Side-chain replacements in a minibinder against CycY

Our target is the thiol:disulfide interchange protein CycY from Bradyrhizobium diazoefficiens.

Target sequence: GDPSRIPSALIGRPAPQTALPPLEGLQADNVQVPGLDPAAFKGKVSLVNVWASWCVPCHDEAPLLTELGKDKRFQLVGINYKDAADNARRFLGRYGNPFGRVGVDANGRASIEWGVYGVPETFVVGREGTIVYKLVGPITPDNLRSVLLPQMEKALK

Starting minibinder: GPGYAPARLTDEEAILLSKRYAELKSNPGRPVSPEKERRIRAFYREVKEENPGLSPAEYFLVFVREDLPPLLR

Every structure and every effect on binding described here comes from computation rather than measurement.

We begin with two replacements in the binder, A7N and R20F. Ala7, in a loop, rests against the target's Tyr81 and Tyr117 and shares a backbone hydrogen bond with the latter. Arg20, in helix 1, lies against target Ile112 and Glu113 and hydrogen bonds to the Glu113 backbone. Per the model, binding moves sharply downward, so the starting design remains our baseline, the design to beat. The variant has no reliable bound structure, and we cannot tell which replacement does the damage.

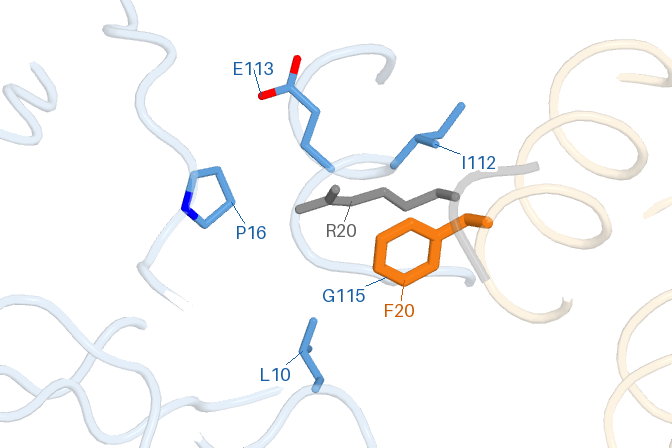
R20F, with the old side chain in gray, the new one in orange, and target residues including Ile112 and Glu113 in blue. The close-ups each come from a single predicted structure, whose polar contacts are dashed; only those that persist from model to model count as bonds in the text.

The next step is K25L, in helix 1, where the lysine has no lasting contact with the target. What this variant does to predicted binding is improve it, and it becomes the baseline. Leu25 settles against target Pro7, probably because a nonpolar side chain suits the proline ring better than a charged one. Elsewhere, binder Tyr21 gains a hydrogen bond to target Lys134, while binder Tyr4 loses those to target Gly118 and Glu121.

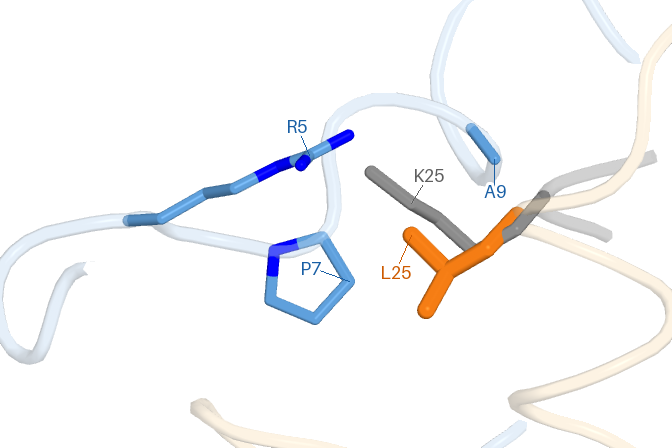
K25L beside target Arg5, Pro7 and Ala9.

Now we take G29W, in a loop, together with E66F, in helix 3. Neither original residue touches the target consistently. With this pair, the model suggests, the binder may well bind more avidly, and both are carried forward. Trp29 lies against target Arg13, while Phe66 finds no steady partner. Aromatic rings often pair well with arginine, which could explain the gain, but neither replacement is tested alone.

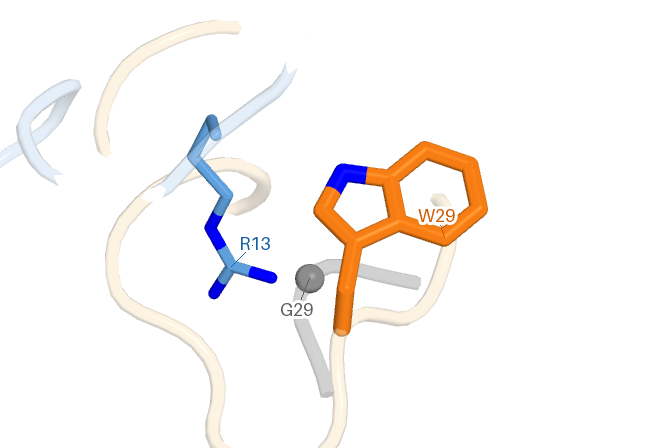
G29W beside target Arg13.

Consider R8M. This loop arginine leans on target Trp54, and its backbone hydrogen bonds to target Tyr81 and Lys82. The prediction is strongly unfavorable, so the arginine stays. Methionine keeps those contacts and even adds packing against Lys82, so the local picture does not explain the drop. Part of the cost may lie farther off, where binder Glu13 loses its salt bridge to target Arg109.

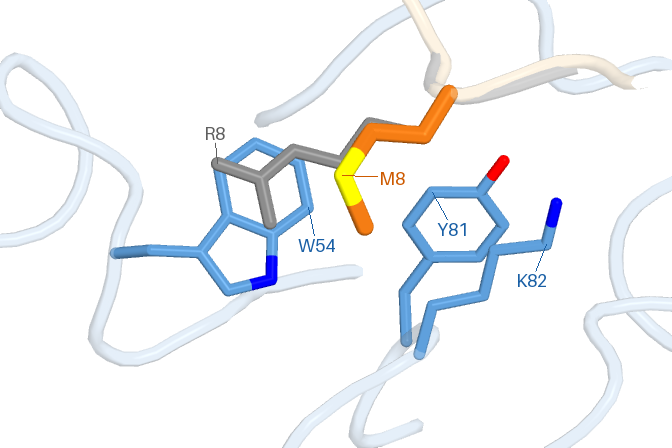
R8M with target Trp54, Tyr81 and Lys82.

In the same loop, P6I replaces a proline that only grazes target Trp54, Tyr117 and Gly118. Modelled binding falls far below the baseline. Isoleucine also makes little contact, but its neighbors lose their hold: binder Ala7 no longer packs against target Tyr117, and binder Arg8 loses both target Trp54 and the hydrogen bond to Tyr81. Proline restricts the backbone, so its likely job is to keep this loop in shape.

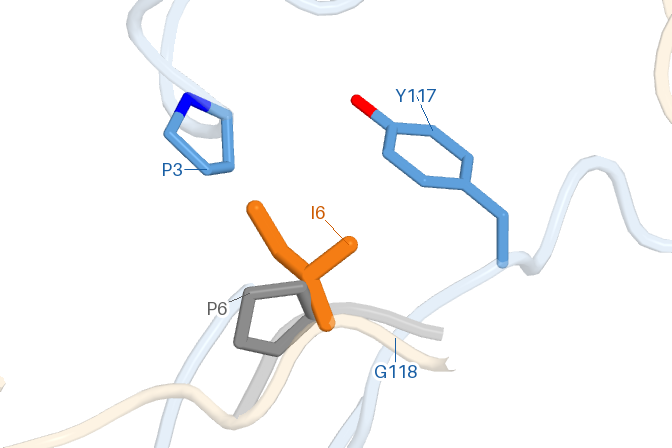
P6I near target Pro3, Tyr117 and Gly118.

The following step pairs Y4F with V64A. The binder's loop residue Tyr4 touches target Pro3, Tyr117 and Gly118, and its Val64, in helix 3, touches target Ile6. What the pair does to computed binding is essentially nothing, and the baseline stands. Phe4 still covers Tyr117 and Gly118, and Ala64 makes a backbone hydrogen bond with target Gly1. The tyrosine hydroxyl and the valine's bulk look dispensable, although opposite effects could be cancelling.

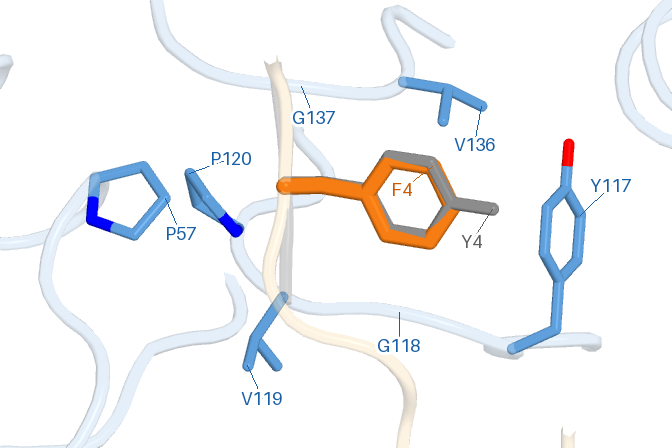
Y4F among target residues including Tyr117, Gly118 and Val136.

We stay at that tyrosine for Y4W, combined with W29D, which replaces the tryptophan lying on target Arg13. By the prediction, this binder may well hold the target less avidly, and we keep neither replacement. Trp4 extends to target Val136 and Gly137, but Asp29 makes no steady contact, despite having the opposite charge to Arg13. Binder Tyr21 also loses target Ile6 and Lys134. These losses may outweigh the broader contact at position 4, though either replacement could be responsible.

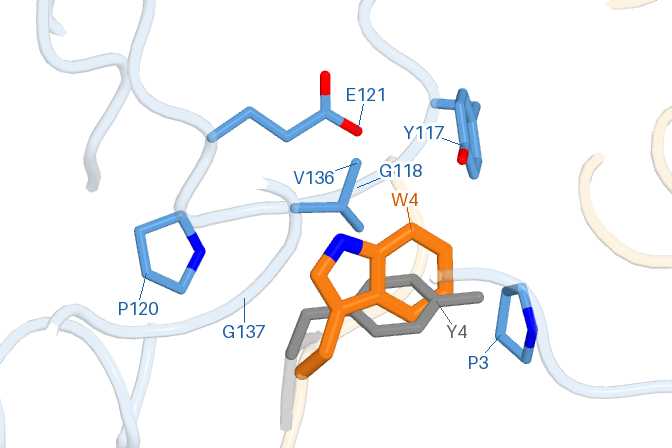
Y4W with target residues including Tyr117, Gly118, Val136 and Gly137.

Next comes A5E, at a loop alanine whose backbone hydrogen bonds to that of target Val119. The computed verdict is no real effect, so we keep alanine. Glutamate preserves the bond and adds contact with target Cys55 and Pro57, while binder Glu13 loses its salt bridge to target Arg109. Plausibly the backbone bond is what counts here, and either residue supplies it.

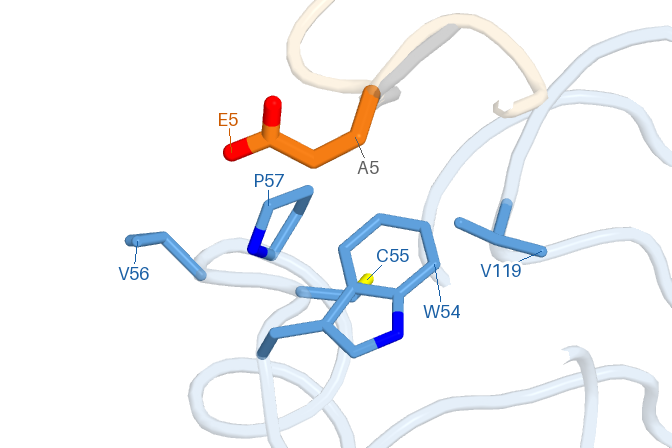
A5E near target Cys55, Pro57 and Val119.

Now take G3A with L17F. The binder's Gly3, in the loop, skims target Pro57, Pro120, Gly137 and Pro138, while its Leu17, in helix 1, sits against target Ile112, Gly115 and Tyr117. Per the model, binding drops steeply from the baseline. Ala3 meets target Pro57 and Phe17 adds target Val116, but binder Leu16 loses target Ile112, and binder Tyr21 loses target Ala9 and its hydrogen bond to Gly115. The larger ring may wedge the helix away, though we cannot rule out a cost from the alanine.

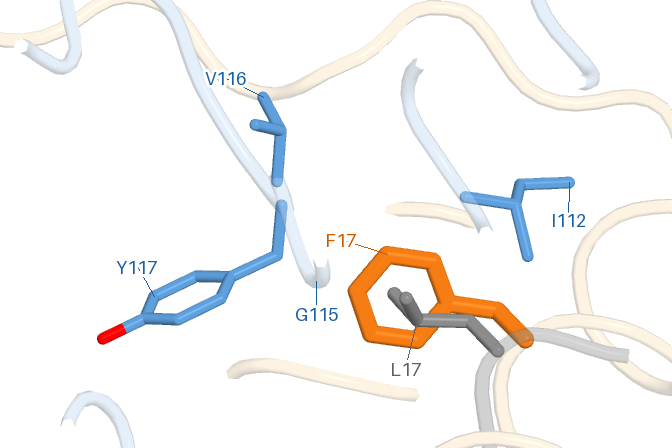
L17F against target Ile112, Gly115, Val116 and Tyr117.

One turn along helix 1, we come to Y21S. The tyrosine touches target Ile6, Ala9, Gly115 and Tyr117, and hydrogen bonds to Lys134 and the Gly115 backbone. What serine does to predicted binding is reduce it greatly, so the tyrosine stays. Ser21 only brushes Ile6. It has a hydroxyl too, but apparently lacks the reach for those hydrogen bonds and the surface to replace the ring.

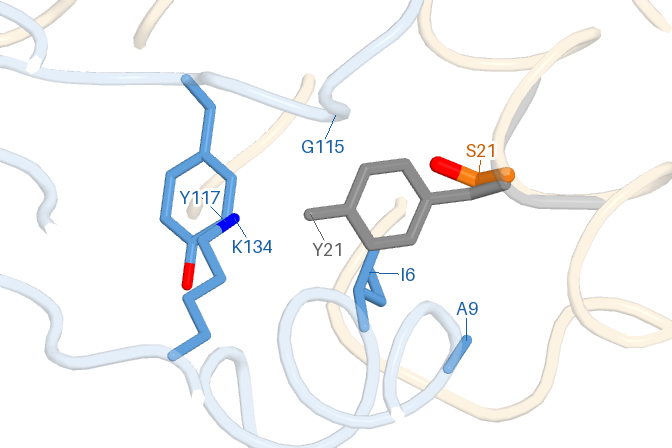
Y21S with target Ile6, Ala9, Gly115, Tyr117 and Lys134.

With G3N we return to the loop glycine that skims the target around Pro57 and Pro138. This binder, as modelled, may well grip more tightly, and it becomes the baseline. Asn3 packs against target Pro138, and binder Leu25 picks up target Pro7 again. A likely reading is that a side chain here turns a glancing approach into a steady contact.

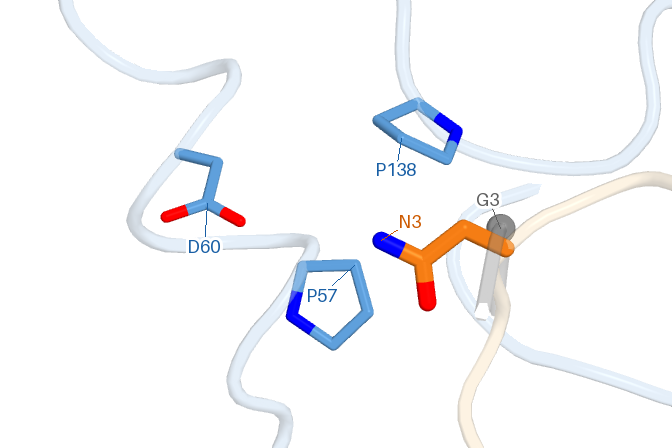
G3N near target Pro57, Asp60 and Pro138.

On this baseline we try A5E with L61I. Binder Ala5 now touches target Cys55 as well as bonding to Val119, and binder Leu61, in helix 3, rests on target Tyr117. The combination is predicted to be neutral and is not kept. Glu5 again reaches target Pro57 with its backbone bond intact, and Ile61 stays on Tyr117. Other contacts shift around target Ile6, but both new residues seem to do the old jobs.

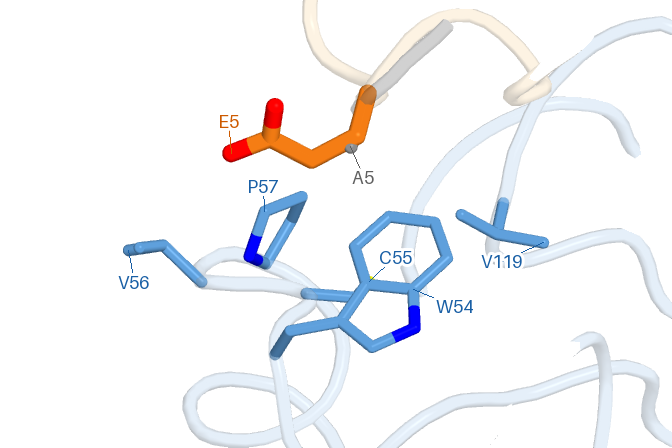
A5E beside target Trp54, Cys55, Pro57 and Val119.

Then A5I puts a branched, nonpolar side chain at that same spot by target Cys55 and Val119. Computed binding moves slightly downward, and alanine stays. Ile5 keeps the backbone bond and touches target Trp54, Cys55 and Pro57, so its contacts do not explain the dip. Perhaps branching so close to the backbone strains the loop a little.

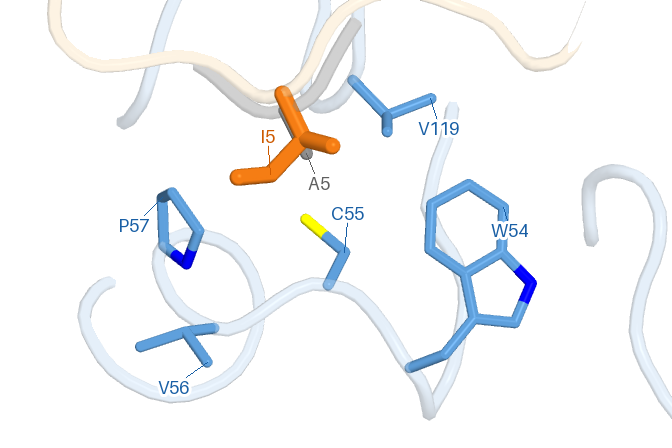
A5I beside target Trp54, Cys55, Pro57 and Val119.

Another step joins A5N with Y21S, replacing that alanine along with the tyrosine that spans target Ile6, Ala9, Gly115 and Lys134. What this does to expected binding is cut it severely, and the model cannot place the binder with any certainty. Y21S was very costly alone, so it may account for the result, and we learn little about Asn5.

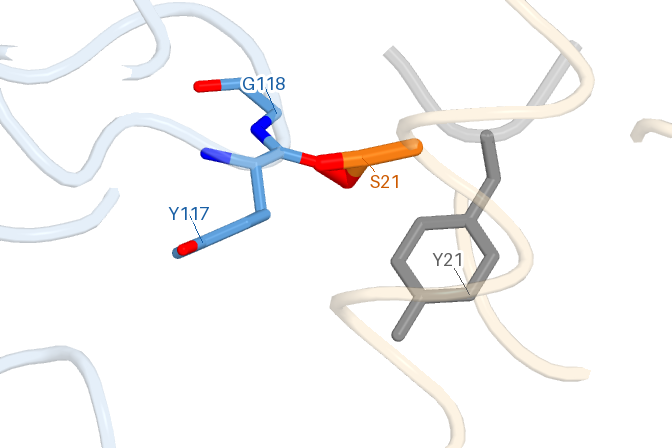
Y21S, with the old binder laid onto the new pose, near target Tyr117 and Gly118.

Now N3Y replaces the loop asparagine that rests on target Pro138. With tyrosine, the binder is predicted to bind much as before, and the baseline stands. Tyr3 keeps Pro138, adds target Pro57 and Asp60, and hydrogen bonds to Asp60. Since these extras bring no clear gain, the shared contact with Pro138 may be what matters.

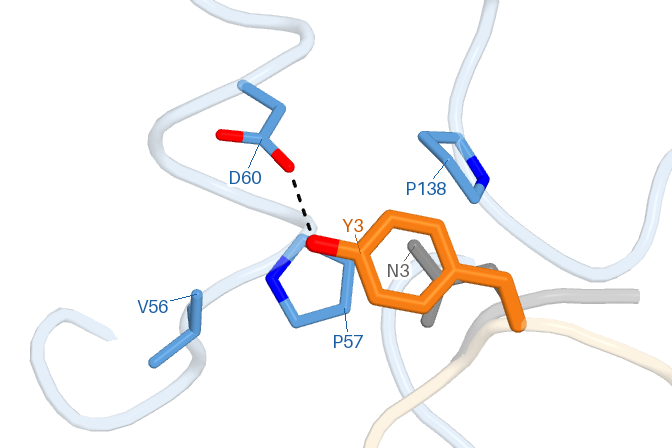
N3Y with target Val56, Pro57, Asp60 and Pro138.

The best design therefore carries G3N, K25L, G29W and E66F, and its predicted binding is far better than that of the starting design.

Final sequence: GPNYAPARLTDEEAILLSKRYAELLSNPWRPVSPEKERRIRAFYREVKEENPGLSPAEYFLVFVRFDLPPLLR

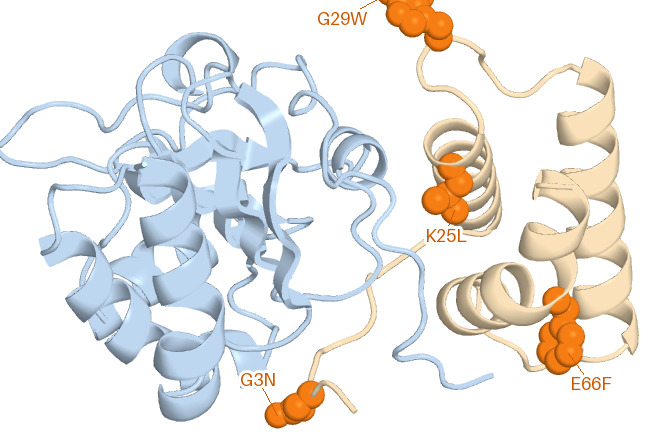
The whole final complex, with the target in pale blue, the binder in pale orange, and side chains that differ from the start as orange spheres.

So what does CycY want from a binder? The predictions favor a loop that pairs its backbone with target Val119 and Tyr117 through binder positions 5 and 7, where alanine is enough. They favor keeping the binder's Pro6 and Arg8, with tyrosine or probably phenylalanine at position 4, and asparagine or tyrosine at position 3 to reach target Pro138.

Along helix 1, they most clearly favor Tyr21, with its ring and hydrogen bonds, and leucine over lysine at position 25, facing target Pro7 and Ala9. The favored design also sets Glu13 against target Lys82 and Arg109, gathers Leu16, Leu17 and Arg20 around target Ile112, and lays Leu24 on target Ala9 and Leu10. In helix 3, nonpolar Phe60, Leu61 and Val64 cover target Tyr117 and Ile6. The binder's Trp29 and Phe66 are supported only as a pair, and neither makes a steady contact in the final model.

The predictions argue against shrinking Tyr21, putting isoleucine at position 6 or methionine at position 8, and, less certainly, phenylalanine at position 17 or 20. Nor do they reward contact for its own sake: larger side chains at position 5 touch more of the target without improving predicted binding.